Designing a minibinder against 5-formyltetrahydrofolate cyclo-ligase

The target is 5-formyltetrahydrofolate cyclo-ligase, an enzyme of folate metabolism, here from Hyphomicrobiales. The site is a patch of helices and loops with a little strand, where hydrophobic side chains lie among charged ones. All structures and binding outcomes described here are computed, and none has been measured.

Target sequence: MTNAPSDSAQQQKSGLRNAALARRDALEIDDRLEWDPAITERVLAVLSRHSSPDPEEPRSGVSKDARDGSGASWSILQDAPVGAPQDEGSGRVAVQGPVSAYWPMRSEADPRPVLEVLHASGLSLCLPAIVEKRMIFRRWAPWEPIVPGGFGTLVPEPQQPQVNPAILIVPLAAFDRRGYRIGYGKGYYDRALSELRALSELGPVVSIGIGYSAQEIEAVPDEAHDQRLDWIVTERETIHCT

Starting binder, 63 residues: HKVRQKDVMDKYGDDIYEIAKIEDPHDEAMALARVVSADFGIPLLQADQFVVAGVTKFADAMQ

Predicted complex (target, then binder):
């Protein structure tokens, strides 16, 4: 087969997208709201794994800091319970921001409770906007205005500064266990991830897809330019994809 | 004591139906969500999801 596989892959993705969205839309809101706290807990646990080292790490010259002095990092676990699934040396974990999520649409899993926790701990946040066919990220804090941004999206006001997130929480239509996802068909997150990962001054960029287990499929028809998620979190499990 | 979608729709369904007629209903939905949150004693974001789900259901039925 020598023709461009993107046409066939896009047709397969469209069918799989529609089926997975139908399964998600069929979920009752009462069930989704019961599951969303588990998603929140799992995402926060993943974030704790990508924190700065405890100030008591063996590296010399590092000042101890048990709380954020800025909006760029913070501790998300003040006193981790004994037996927690994550190994948190001091019980405090500093996550460097900014952290992006999305404003949920229709039946999407709602990441905003994660953002409220991160904001309350002093971390800088952002939400995506599509501008000139590119995804950018605008600074935003909980309860600040959001406005229509085209394509049915809600975005921070245009005067908000553009920022580059170190952590992206992304919506899913469908996903597989390898970390490939089907989004809404325009490749914005793949391109944004590629661009952010190319910015060496940011260091590693962590991507976390969230959704419901009903959205899982056996295999996404992946293409060479598709960006894998590092983590996928559902109400049932946390999947480490990379 | 768990609040369910039916509880919200029983009390606010007419308001949600009117919001579903609006082209860009976000501000109206959020305003109602604040009322629902206070009335039922639930987090604002949970109330917002109840309102949005109701708005979506009515908007889909109007198609």
């Amino acid at each position: 087969m020598t023709n461009a596989p993107s046409d066939s892959a896009q047709q397969q993705k469209s069918g799989l997208r529609n089926a997975a969205l139908a399964r998600r839309d069929a979920l009752e809101i009462d069930d989704r709201l019961e599951w969303d706290p588990a998603i929140t807990e799992r995402v926060l646990a993943v974030l704790s794994r990508h924190s700065s080292p405890d100030p008591e790490e063996p590296r010399s010259g590092v000042s101890k800091d048990a709380r954020d002095g800025s909006g760029a990092s913070w501790s998300i676990l003040q006193d981790a319970p004994v037996g927690a699934p994550q190994d948190e040396g001091s019980g405090r974990v500093a996550v460097q921001g900014p952290v992006s999520a999305y404003w949920p649409m229709r039946s999407e899993a709602d990441p905003r409770p994660v953002l409220e926790v991160l904001h309350a701990s002093g971390l800088s946040l952002c939400l995506p906007a599509i501008v000139e066919k590119r995804m950018i990220f605008r600074r935003w804090a909980p309860w600040e205005p959001i406005v229509p941004g085209g394509f049915g999206t809600l975005v921070p006001e245009p005067q908000q500064p553009q920022v580059n997130p170190a952590i992206l929480i992304v919506p899913l239509a469908a996903f597989d266990r390898r970390g490939y996802r089907i989004g809404y068909g325009k490749g914005y997150y793949d391109r944004a991830l590629s661009e952010l990962r190319a910015l060496s001054e940011l260091g590693p960029v962590v991507s976390i897809g969230i959704g419901y287990s009903a959205q899982e499929i056996e295999a996404v028809p992946d293409e060479a330019h598709d960006q894998r998620l590092d983590w996928i979190v559902t109400e049932r499990e946390t999947i480490h994809c990379t | 004591h768990k609040v369910r979608q039916k509880d919200v729709m029983d009390k606010y369904g007419d308001d949600i139906y009117e919001i579903a007629k609006i082209e860009d209903p976000h501000d109206e939905a959020m305003a109602l969500a604040r009322v629902v949150s206070a009335d039922f004693g639930i987090p604002l974001l949970q109330a917002d999801q109840f309102v949005v789900a109701g708005v979506t259901k009515f908007a889909d039925a109007m198609q």

The binder's third helix lies against the target's Ile29, Leu33, Asp110, Arg112 and Trp143. Its second helix reaches the target's Trp103 and Leu154, and its N-terminal end meets Ile29, Asp30 and Glu34. Each candidate is compared with the parent sequence, meaning the best design up to that point. Mutations always refer to the binder.

What does Q49H do in the third helix?

Result: The candidate is predicted to bind far more weakly. The binder's Gln49 packs against the target's Leu33 and Asp110 and hydrogen-bonds to the latter. With histidine, no reliable bound arrangement emerges. A rigid ring may be unable to place its polar atoms where the flexible amide does.

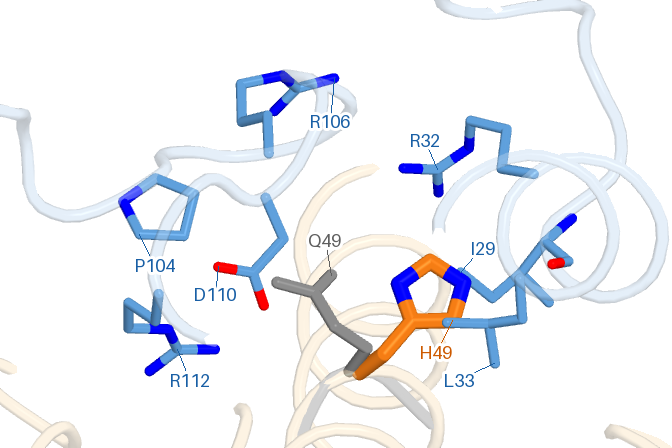
Q49H, overlaid on the parent's pose near Leu33 and Asp110, with the old side chain gray, the new one orange and target residues blue. In every panel, a dashed line is a polar contact in that particular model; the text counts only contacts that most of the models share.

How does L44A, in the same helix, affect the complex?

Result: Computed binding goes down sharply. The binder's Leu44 rests against the target's Trp143, and the alanine variant has no dependable placement. Shrinking the side chain to a methyl group may remove hydrophobic contact, weaken the binder's own packing, or both.

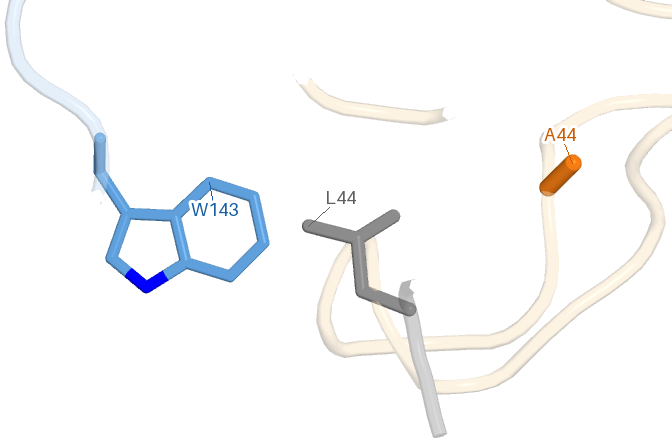
L44A overlaid on the parent's pose beside the target's Trp143.

What happens with Q5H in the first helix?

Result: This candidate is expected to be a much weaker binder. Gln5 packs against the target's Ile29 and makes a backbone hydrogen bond with Asp30. The histidine variant cannot be positioned with confidence, so it is unclear which interaction suffers.

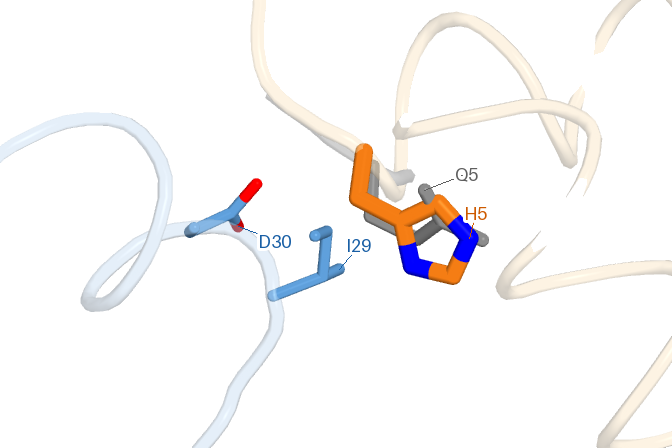
Q5H overlaid on the parent's pose near the target's Ile29 and Asp30.

What follows from D27N in the second helix?

Result: The candidate is predicted to bind more tightly and becomes the parent sequence. Neither aspartate nor asparagine touches the target consistently, and the binder's Leu44 even loses its contact with Trp143, so the contacts do not explain the gain. Removing a negative charge may help indirectly, perhaps within the binder itself.

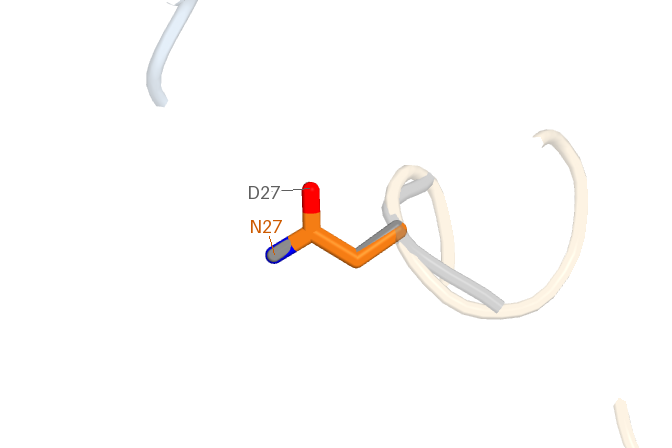
D27N, with no target residue close enough to be drawn.

On this new parent, what does D48A do in the third helix?

Result: The mutation is predicted to destabilize the complex severely, and the parent is kept. The binder's Asp48 forms a salt bridge with the target's Arg112. Alanine offers neither charge nor hydrogen bonding to that arginine, a plausible reason why no convincing complex is found.

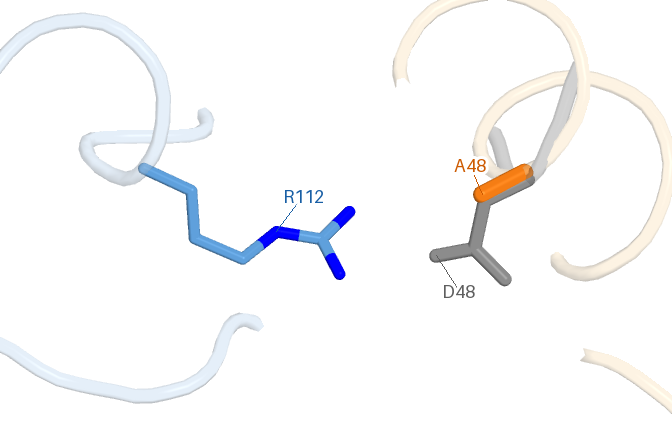
D48A overlaid on the parent's pose beside the target's Arg112.

How does the first helix respond to Q5V?

Result: Computed binding falls a long way. Valine keeps both the packing against the target's Ile29 and the backbone hydrogen bond with Asp30, while the binder's Leu45 loses touch with Glu116. The local contacts give no explanation, though valine branches close to the backbone and generally suits helices poorly.

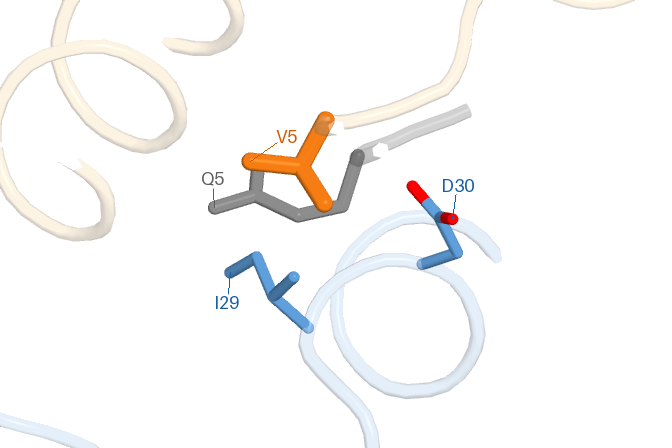
Q5V with the target's Ile29 and Asp30.

What is the effect of M30Q in the second helix?

Result: Predicted binding is about the same, so the parent stays. Met30 packs against the target's Trp103, whereas glutamine only grazes it, and the binder's Leu45 loses contact with Trp143. A polar chain of similar length and flexibility appears tolerable despite the looser packing.

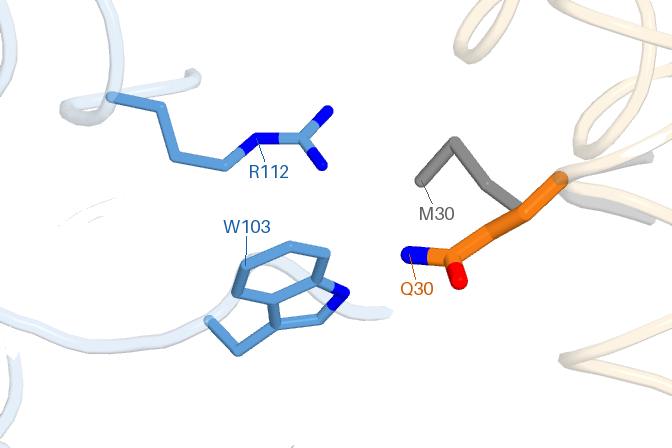
M30Q with the target's Trp103 and Arg112.

Back in the first helix, what does Q5Y bring?

Result: The candidate is expected to bind about as well as the parent and is not carried forward. Tyrosine preserves the contact with the target's Ile29 and the backbone hydrogen bond with Asp30, while the binder's Thr56 comes away from Arg106. Since this large ring fits, bulk alone is unlikely to explain the histidine result.

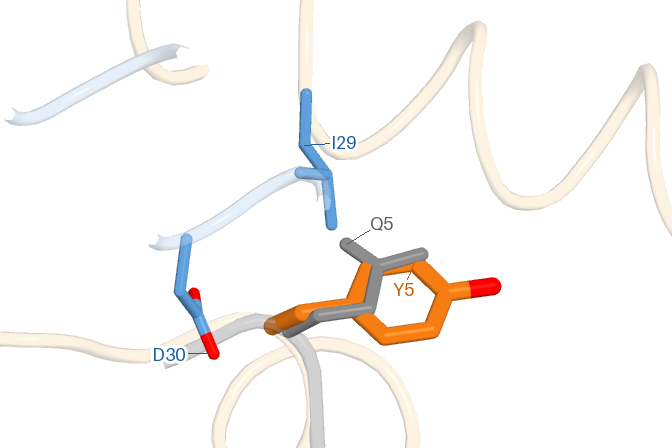
Q5Y with the target's Ile29 and Asp30.

What happens when R4Y, in the N-terminal loop, is paired with F50D in the third helix?

Result: The pair is computed to be strongly unfavorable. In the parent, Arg4 lies against the target's Asp30, and Phe50 covers Ile29 and Leu33. The variant yields no trustworthy pose. It removes a positive charge beside an acid and puts a carboxylate where hydrophobic packing was, and either change could be responsible.

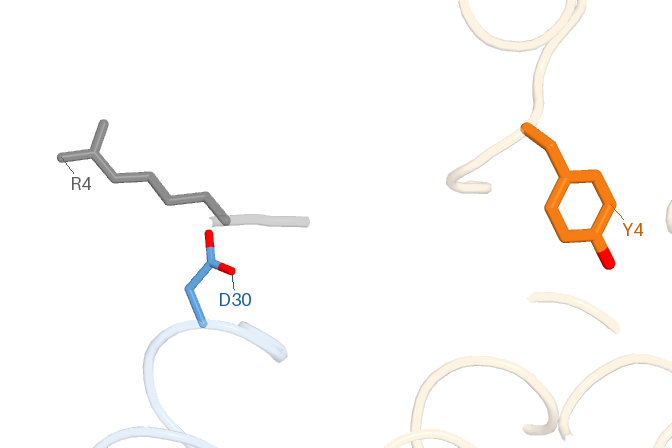
R4Y overlaid on the parent's pose beside the target's Asp30.

How do F50H and T56P, both in the third helix, fare together?

Result: A much weaker binder is expected. The parent's Phe50 contacts the target's Ile29 and Leu33, and Thr56 contacts Arg106, but the variant's placement is uncertain. Histidine is more polar than phenylalanine, and proline lacks the backbone hydrogen that a helix needs. Their effects cannot be separated.

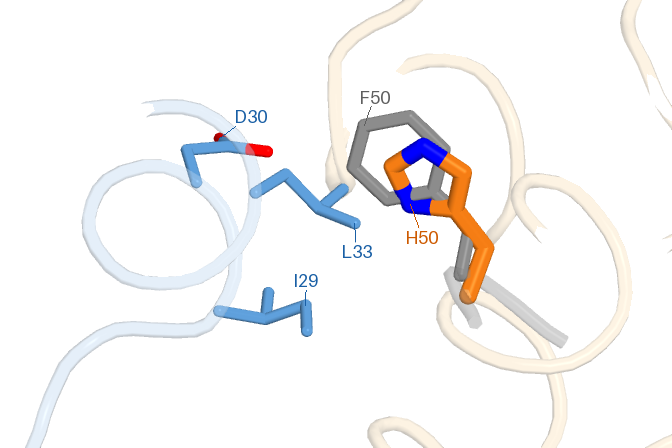
F50H with the target's Ile29, Asp30 and Leu33.

What does M30H do in the second helix?

Result: The candidate is predicted to bind more weakly. Methionine's packing against the target's Trp103 disappears, and histidine finds no lasting contact in its place. Given that glutamine is tolerated, the difficulty may be the ring's shorter, stiffer shape more than its polarity.

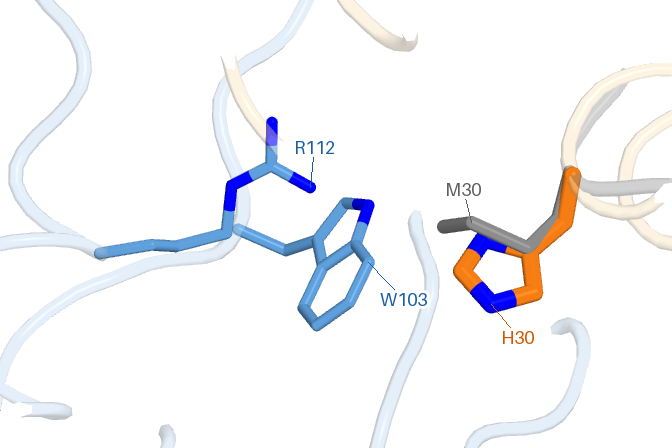
M30H with the target's Trp103 and Arg112.

What comes of K2E in the N-terminal loop?

Result: Computed binding drops steeply. Lys2 forms a salt bridge with the target's Glu34 in the starting design, though it only brushes that residue in this parent. The glutamate variant has no well-defined bound position. With so little contact to lose, repulsion between like charges is a reasonable inference.

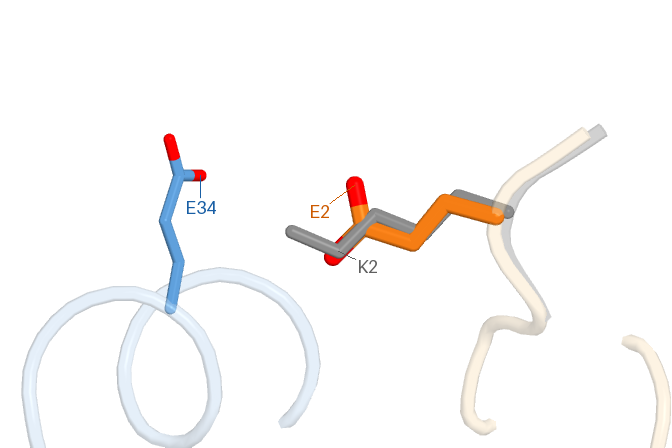
K2E overlaid on the parent's pose beside the target's Glu34.

How do the third-helix neighbors D48Y and Q49R behave as a pair?

Result: They are predicted to destabilize the complex greatly. They replace the residues that make the salt bridge to the target's Arg112 and the hydrogen bond to Asp110, and no credible pose remains. Arginine could in principle pair with Asp110, but it also brings positive charge near Arg112. Tyrosine may be too large. Neither mutation can be singled out.

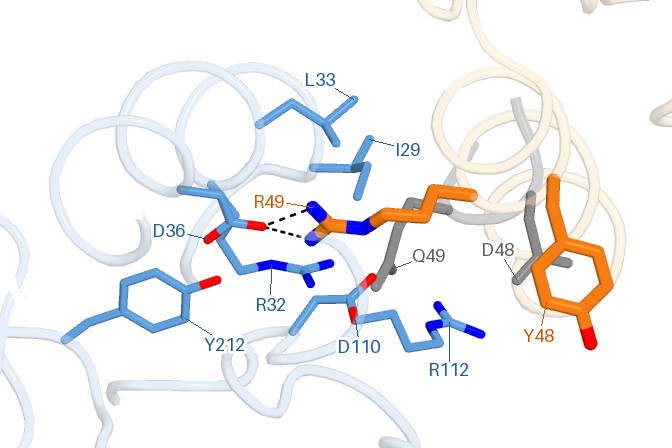
D48Y and Q49R with nearby target residues, including Leu33, Asp110 and Arg112.

What about L45Y together with D48H, one helical turn apart?

Result: This candidate is expected to be a stronger binder, and it becomes the parent sequence. Tyr45 keeps leucine's packing against the target's Arg112, Pro113 and Trp143, though not Glu116. His48 trades the salt bridge for a hydrogen bond to Arg112 and packs against both that arginine and Trp103. Elsewhere, the binder's Met30 and Leu44 regain contact with Trp143, while Thr56 leaves Arg106.

Flat rings generally pack well against arginine, proline and tryptophan, which may account for the gain, although the credit belongs to the pair. Position 48 apparently needs no negative charge in this setting, provided it still engages Arg112.

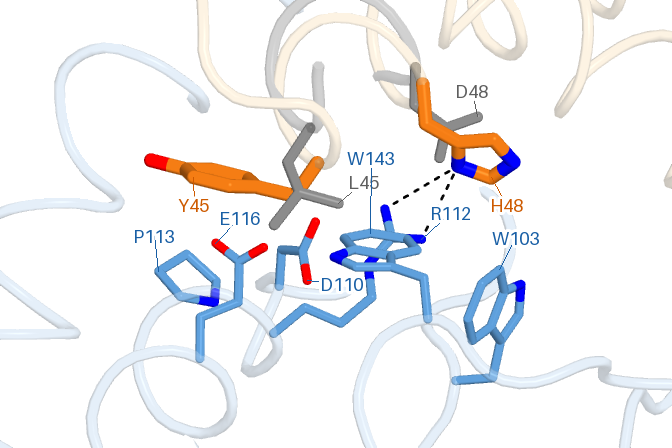
L45Y and D48H with the target's Trp103, Asp110, Arg112, Pro113, Glu116 and Trp143.

With those mutations in place, what does D24E do in the loop before the second helix?

Result: Computed binding is essentially unchanged, and the parent is retained. Asp24 has no persistent target contact here. The longer glutamate keeps the charge and just reaches the target's Pro148, seemingly too lightly to matter.

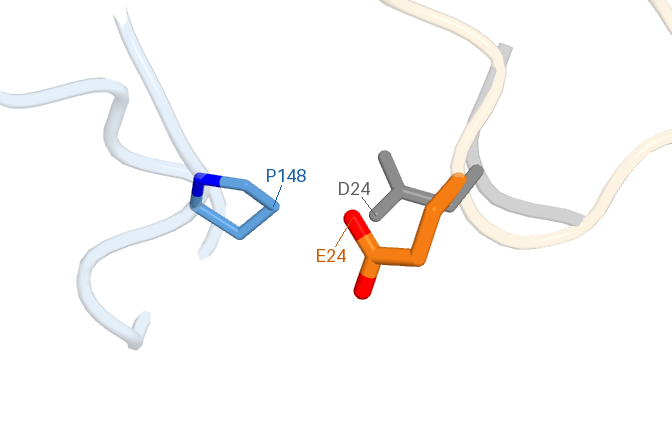
D24E with the target's Pro148.

How does the N-terminal loop take K2L?

Result: The mutation is computed to be roughly neutral and is not adopted. In this parent, Lys2 forms a salt bridge with the target's Glu34, while leucine makes no regular contact. Exposed salt bridges often contribute little. Alongside K2E, tested on an earlier parent, this suggests that avoiding a negative charge matters more than keeping a positive one.

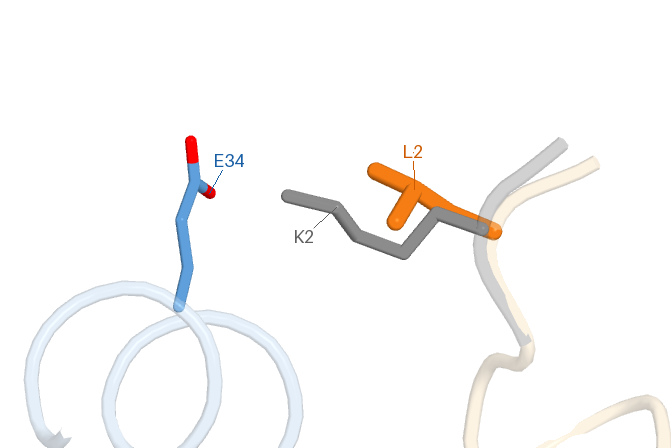
K2L with the target's Glu34.

What does Q5M change in the first helix?

Result: Predicted binding holds about level, leaving the parent in place. Methionine maintains the packing against the target's Ile29 and the backbone hydrogen bond with Asp30, and the binder's Gln49 adds packing against Asp110. Glutamine, tyrosine and methionine all extend further than valine or histidine, so reach may matter here, although the contacts do not establish that.

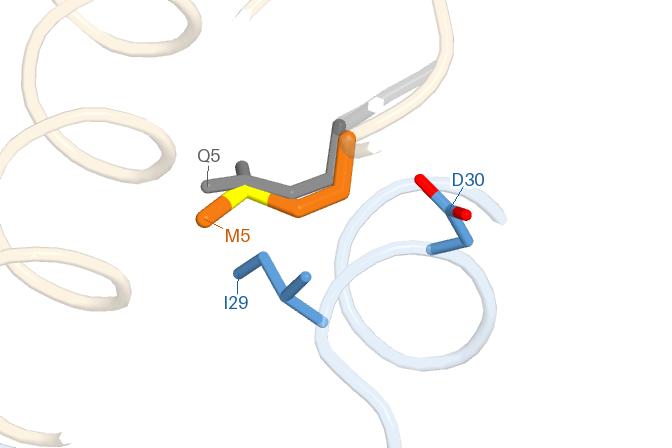
Q5M with the target's Ile29 and Asp30.

What happens when D24E is combined with Q46M in the third helix?

Result: The candidate is predicted to bind about as tightly as the parent, which is kept. Glu24 again skims the target's Pro148, and Met46 packs against Leu33 as glutamine does. Because D24E alone makes little difference, the more hydrophobic side chain at 46 probably adds little as well.

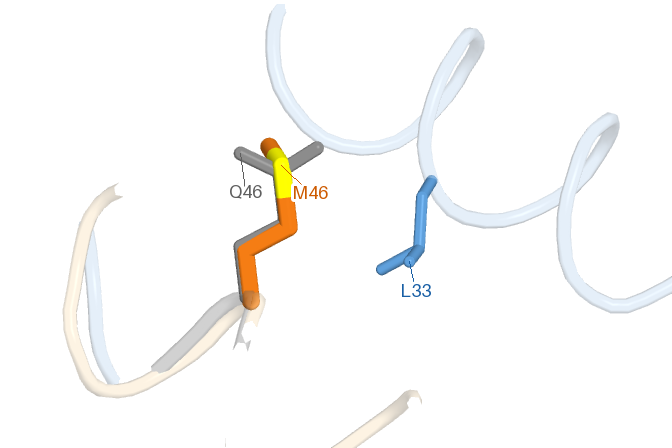
Q46M with the target's Leu33.

The best design overall carries D27N, L45Y and D48H. It is predicted to bind far more tightly than the starting design, and its interface is modelled with confidence.

Final sequence: HKVRQKDVMDKYGDDIYEIAKIEDPHNEAMALARVVSADFGIPLYQAHQFVVAGVTKFADAMQ

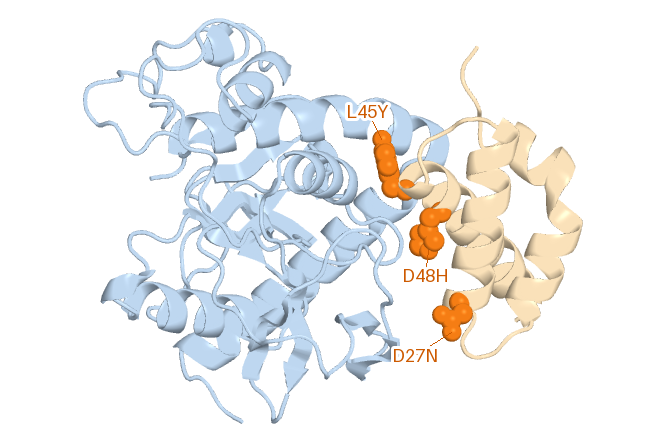
The final complex, with the target pale blue, the binder pale orange and the side chains that differ from the start shown as orange spheres.

For this target, the predictions favor an interface carried mainly by the binder's third helix. They favor leucine at 44 beside the target's Trp143, and tyrosine at 45 together with histidine at 48 against Arg112, Pro113, Trp103 and Trp143. Glutamine at 49 supplies the hydrogen bond to Asp110. Phe50 and Ala53 provide hydrophobic cover around the target's Ile29 and Leu33, although Phe50 is changed only in pairs and Ala53 is untested.

Around that helix, the predictions favor a flexible methionine or glutamine at 30 near the target's Trp103, a long side chain at 5 against Ile29, and asparagine over aspartate at 27. Positions 24 and 46 accept the substitutions tried, and position 2 accepts leucine. The predictions argue against glutamate at 2 opposite the target's Glu34, alanine at 44 or 48, histidine at 5, 30 or 49, and valine at 5. They also disfavor R4Y with F50D, F50H with T56P, and D48Y with Q49R, each judged only as a pair.